# Designing a minibinder for a Rikenellaceae DUF4251 domain-containing protein

Target sequence: MLVAVGAWAISSRSSTHSSDEDEVQSALNIESNASPKQHTAEQQARIERRAARLAEYEKQMDSIIMSHNYKFIPQTMQQLPAGMMRNLVNPMYEITVWSQAVDVCIPFLKGYVPPYYPVVFNYVLPSVMGYTAEKSSNGWQITFKSTMFTATDFTFLFEVSPHYGDVVLTISSPFYNSVQYTGNIVGI

Starting binder: MFRYYFFLDGDKVEEKRRRFTEEDEKNADEVLKEATVIVLRKTKDENGNKKYELVKVFEGSEVLERMKKEGLEPTEENFIEEAKKMIKELQ

All structures and binding outcomes here are computed predictions, not measurements.

## The strands facing target Asp103 and Trp98

Does R3Y damage predicted binding? It does, severely. Binder Arg3 packs against target Asp103, forms a salt bridge with it and hydrogen-bonds to target Asn122. With tyrosine, no reliable pose emerges, plausibly because a neutral ring cannot replace that charge pairing.

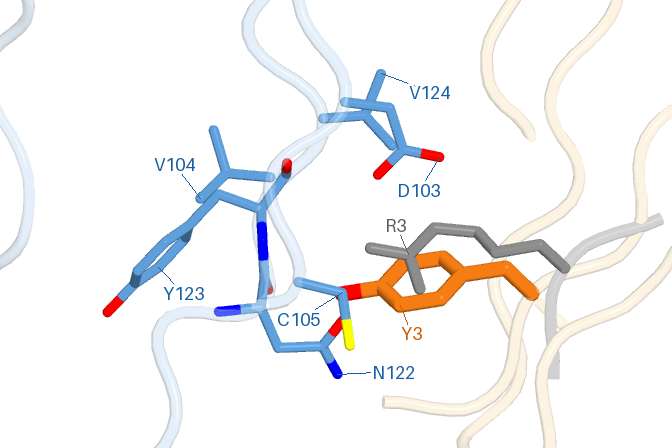
R3Y near target Asp103 and Asn122, with the old side chain gray, the new one orange and target residues blue. Throughout, dashed lines are the polar contacts of just the one model drawn; a bond that most other predictions lack is treated as absent in the text.

Where does K16S + Y52R stand against the working design? Behind it in predicted binding, with an uncertain pose. Binder Lys16 normally pairs with target Glu94, while binder Tyr52 rests against target Trp98 and Ile188. Giving up either the charge or the aromatic packing could be responsible.

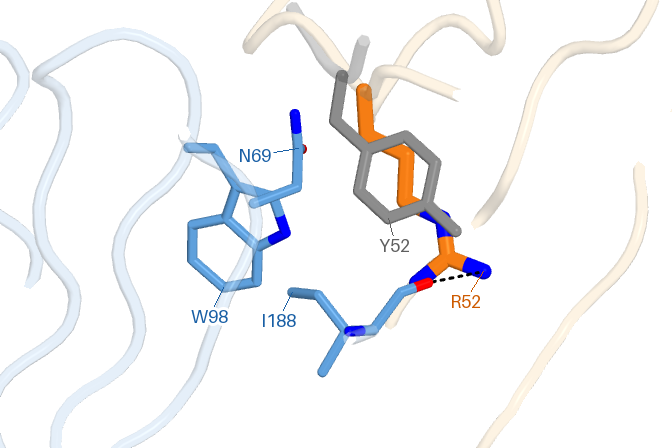
Y52R beside target Asn69, Trp98 and Ile188.

Does M1F raise, lower or preserve predicted binding? It raises it, and the change is kept. Binder Met1 touches target Met92, Cys105 and Val120; phenylalanine keeps the last two and reaches target Asn122 instead of Met92. A broad, rigid ring may cover this largely nonpolar patch better.

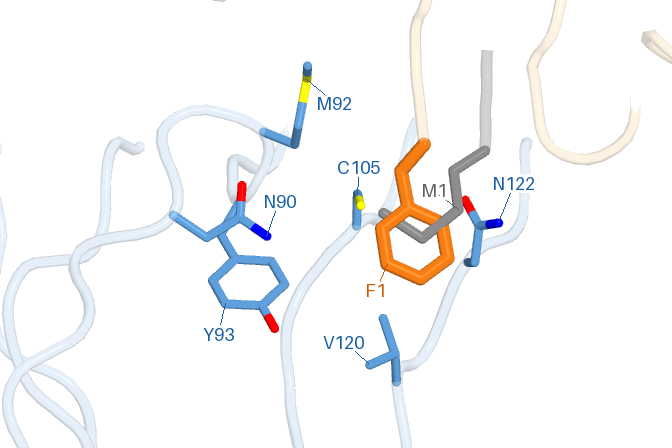
M1F among target Met92, Cys105, Val120 and Asn122.

Which way does predicted affinity move with Y5R + E53N? Upward, so both changes carry forward. Binder Tyr5 packs on target Trp98 and hydrogen-bonds to Asp103. Arginine keeps the packing, forms salt bridges with target Glu94 and Asp103, and hydrogen-bonds to Thr96, though it sits near the target's positive Lys71. Binder residue 53 only grazes the target in either form. Charge matching is the likely benefit, but neither change is tested alone.

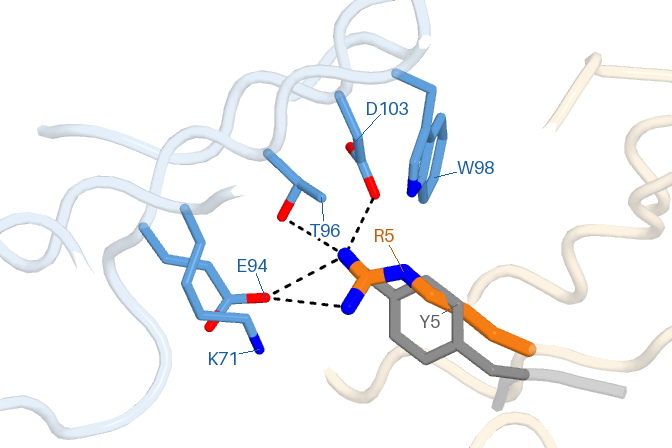
Y5R with target Lys71, Glu94, Thr96, Trp98 and Asp103.

## The rim and the charged side chains

Is N49Q + K51H predicted to bind less well than the working design? No, it does better and becomes the working design. Binder Gln49 reaches target Ser67, where the shorter asparagine has no steady contact. Binder His51 hydrogen-bonds to target Ser99, replacing lysine's packing there and its bond to the Ser67 backbone. Either change may improve the fit to this polar edge.

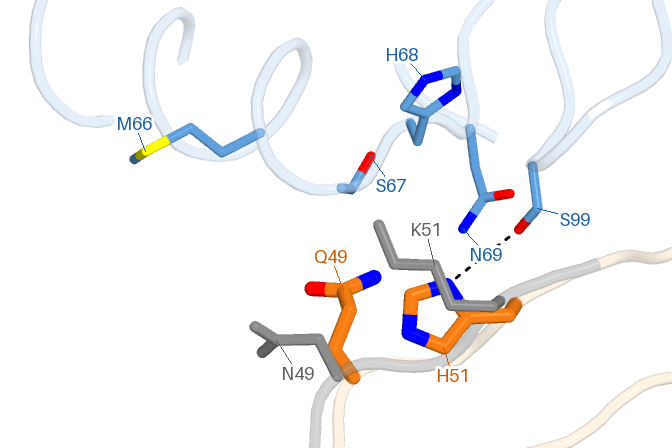
N49Q + K51H near target Ser67, Asn69 and Ser99.

Does R17E + R18E harm predicted binding? It does. Binder Arg17 has a salt bridge to target Glu94 and lies near Lys71, while binder Arg18 packs on target Pro91 and Met92. Neither glutamate holds a contact. Added negative charge may be unwelcome near the target's acidic residues.

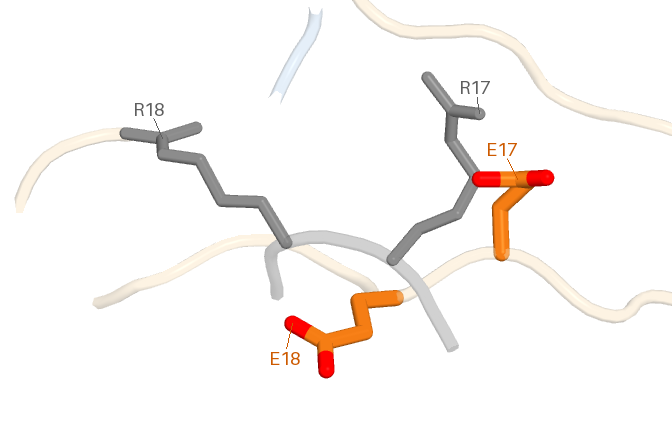
R17E + R18E, with no target residue close enough to draw.

Where does R3E + R17K place relative to the working design? Far behind in predicted binding, with no dependable pose. Lysine preserves the charge at binder position 17, but glutamate at position 3 puts an acid where arginine pairs with target Asp103. Given R3Y, losing binder Arg3 is the likelier cause.

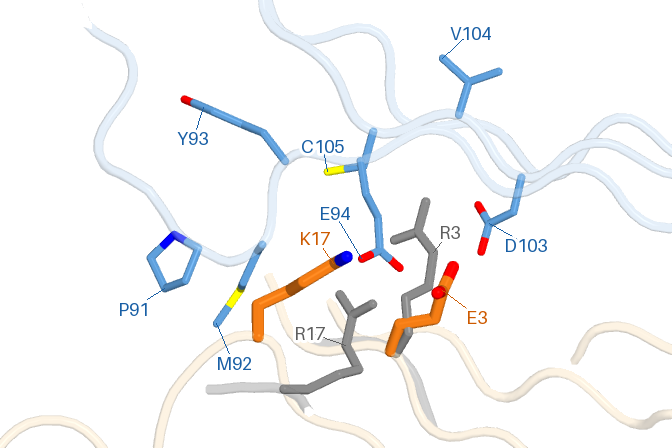
R3E + R17K with target Met92, Glu94 and Asp103.

Does R19G strengthen, weaken or preserve predicted binding? It roughly preserves it, and the working design stays as it is. Neither arginine nor glycine at this binder loop position touches the target steadily, so there seems little to lose.

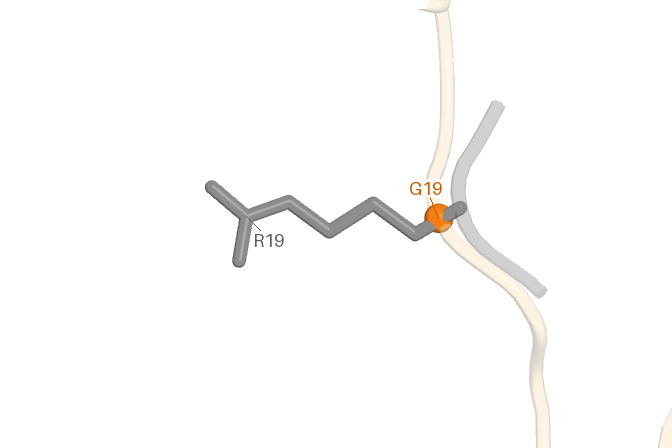
R19G, with no target residue within drawing range.

## The nonpolar face and the flanking loops

In which direction does L40I + L54I move predicted affinity? Sharply downward, leaving the pose in doubt. Binder Leu40 packs on target Trp98, and binder Leu54 on target Ala101, Val124 and Pro126. Isoleucine is just as hydrophobic but branches nearer the backbone, so shape probably matters at one or both sites.

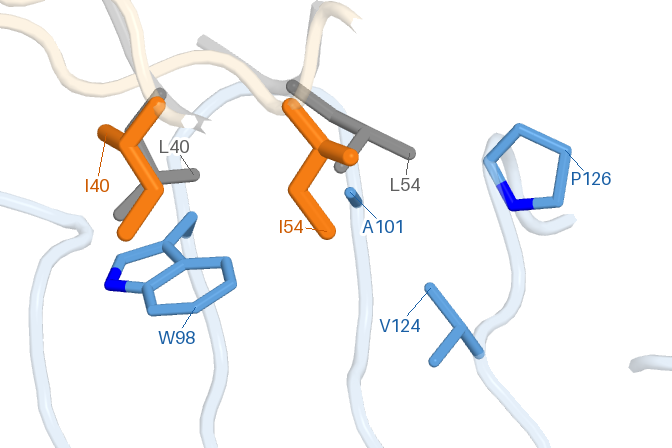
L40I + L54I facing target Trp98, Ala101, Val124 and Pro126.

Is R17S expected to bind less well than the working design? No, about as well, and it is not adopted. Binder Ser17 loses both the salt bridge to target Glu94 and the unfavorable closeness to Lys71. These effects may cancel, which suggests that losing Arg17 does not itself explain the earlier double changes.

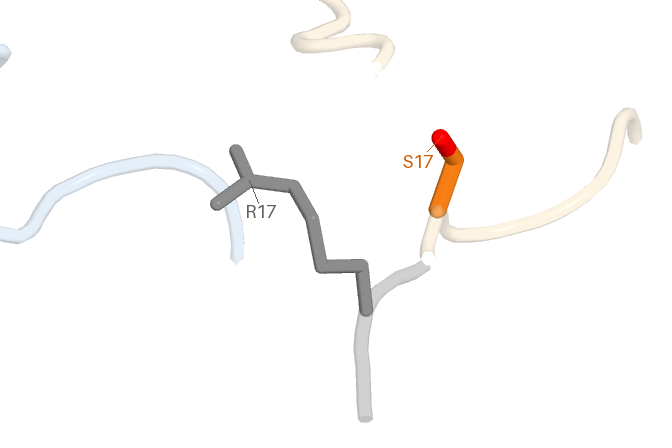
R17S, with no target residue near enough to show.

Does F2P damage predicted binding? It does, heavily. Binder Phe2 packs against target Met92, which proline only brushes, and binder Arg18 also loses touch with target Pro91. The missing ring may be the cause, or proline may distort the backbone next to binder Phe1 and Arg3.

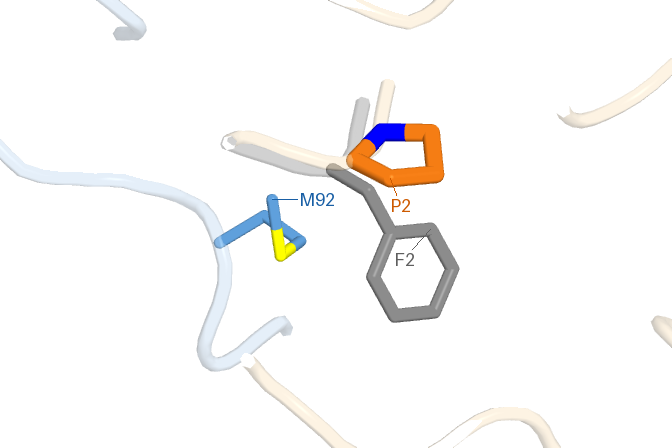
F2P beside target Met92.

Where does V57I stand against the working design? Far behind in predicted binding. Both side chains pack on target Val124, but with isoleucine, binder Leu54 loses its own contact with that residue. The extra methyl group may crowd a snug site, although the contacts explain little of so large a drop.

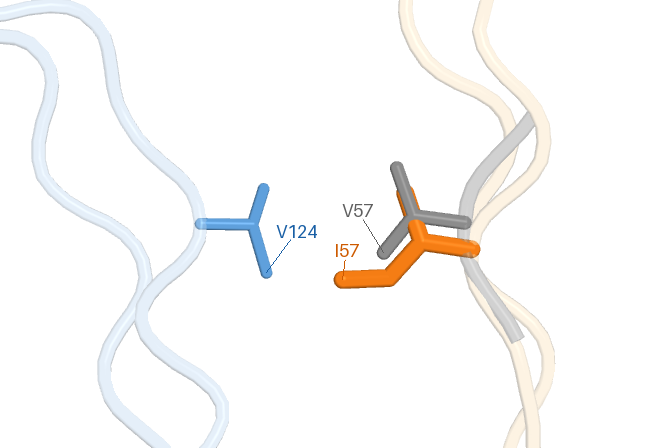
V57I against target Val124.

Does Q49L + V57I raise, lower or preserve predicted binding? It lowers it greatly. Binder Leu49 loses glutamine's contact with target Ser67, and binder Ile57 only skims target Ala101 and Val124. The pose shifts, taking binder Phe1 off target Val120 and binder Phe2 off target Met92. V57I is costly alone, so leucine's share is unclear.

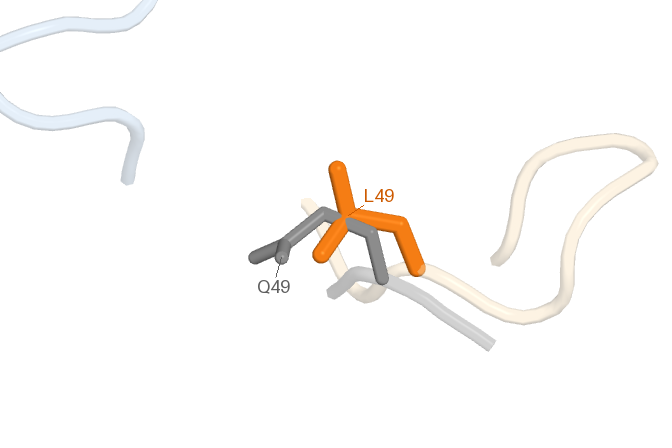
Q49L, with no target residue close enough to appear.

Which way does predicted affinity go with F2E + L40Q? Steeply down. Binder Glu2 gives up the packing on target Met92. Binder Gln40 still touches target Trp98 and adds a hydrogen bond, but binder Arg5 no longer packs there, and binder Arg3 loses its packing on target Asp103. Polar groups seem poor substitutes at one or both positions.

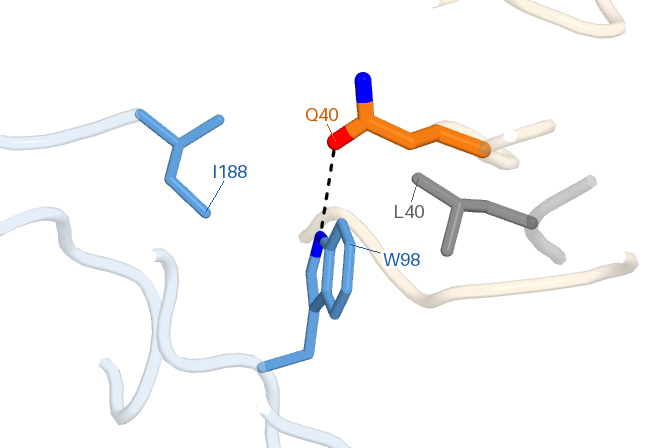
L40Q near target Trp98 and Ile188.

Is Q49M + L54I predicted to bind less well than the working design? Yes, much less well. Binder Met49 keeps the contact with target Ser67 and adds Met66. Binder Ile54 retains target Ala101 but trades Val124 and Pro126 for Trp98. Both designs containing L54I fare badly, which casts suspicion on it without isolating it.

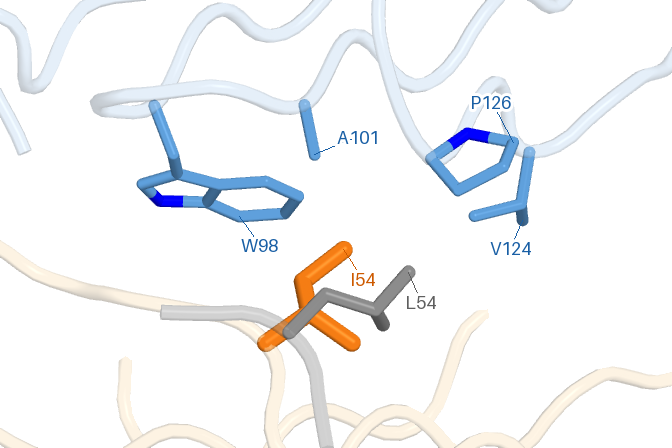
L54I among target Trp98, Ala101, Val124 and Pro126.

## The N-terminus and the periphery

Does F1Q + R3Y hurt predicted binding? It does, badly, and no trustworthy pose remains. The binder loses the ring that covers target Cys105, Val120 and Asn122, along with the arginine that pairs with target Asp103. R3Y alone already causes a large drop, so glutamine's effect cannot be separated out.

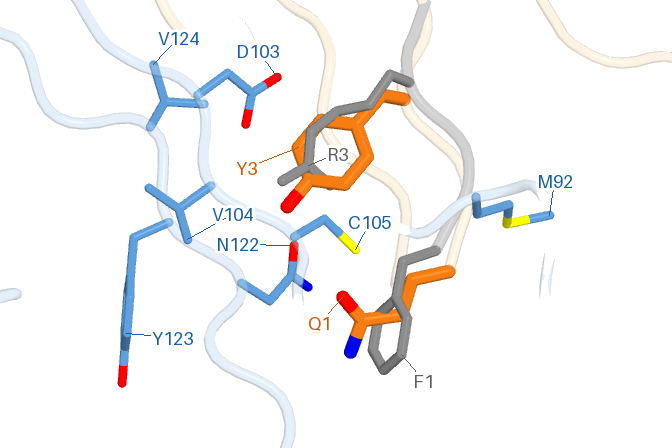
F1Q + R3Y near target Met92, Asp103, Cys105 and Asn122.

Where does T36E fall relative to the working design? Far behind in predicted binding, with the pose unresolved. Binder Thr36 makes only slight contact with target Val124, so lost packing explains little. A longer, charged side chain may be hard to accommodate beside this nonpolar surface.

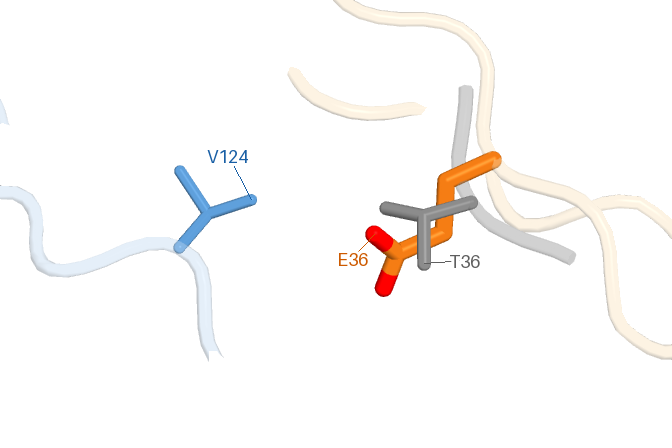
T36E next to target Val124.

Does R18P + E34D raise, lower or preserve predicted binding? It raises it, and both changes are kept. Binder Pro18 gives up arginine's packing on target Pro91 and Met92, and binder residue 34, in a helix, has no steady contact before or after. Binder Arg17 loses its salt bridge to target Glu94, while binder Lys16 now lies near target Lys71 and binder Arg5 no longer does. These contacts do not explain the gain; proline may stiffen the loop, but that is a guess.

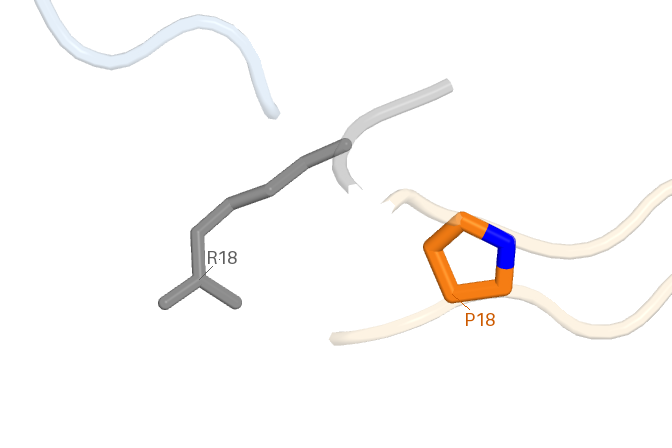
R18P, with no target residue in drawing range.

## What this target wants from a binder

The best design overall combines M1F + Y5R + R18P + E34D + N49Q + K51H + E53N. It is predicted to bind far better than the starting binder, with a confidently modelled interface.

Final binder: FFRYRFFLDGDKVEEKRPRFTEEDEKNADEVLKDATVIVLRKTKDENGQKHYNLVKVFEGSEVLERMKKEGLEPTEENFIEEAKKMIKELQ

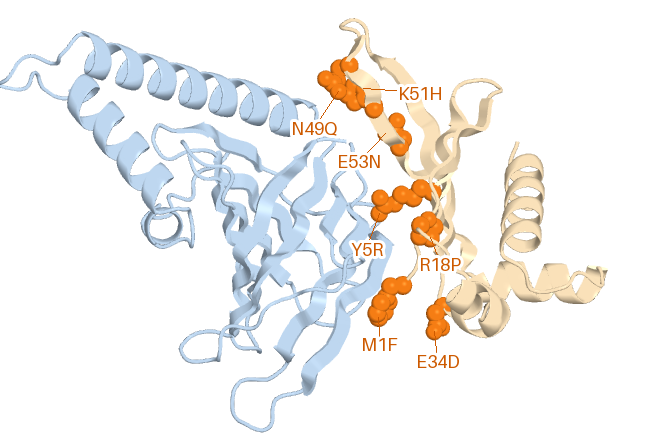
The final complex, with the target pale blue, the binder pale orange and side chains that differ from the start as orange spheres.

The predictions favor arginines at binder positions 3 and 5, facing target Asp103 and, for position 5, Glu94 as well. They favor phenylalanines at binder positions 1 and 2, over target Met92, Cys105 and Val120. Binder Ile38, Leu40, Tyr52, Leu54 and Val57 supply closely fitted packing across target Trp98, Ala101, Val124 and Pro126. At the rim, polar binder Gln49 and His51 are favored as a pair against target Ser67 and Ser99, while binder positions 17 and 19 tolerate smaller, neutral residues.

The predictions argue against replacing binder Arg3, putting proline at position 2, or placing glutamate at position 36 or at 17 and 18 together. They also discourage treating hydrophobic side chains as interchangeable: near target Val124, even the step from valine to isoleucine carries a large predicted cost.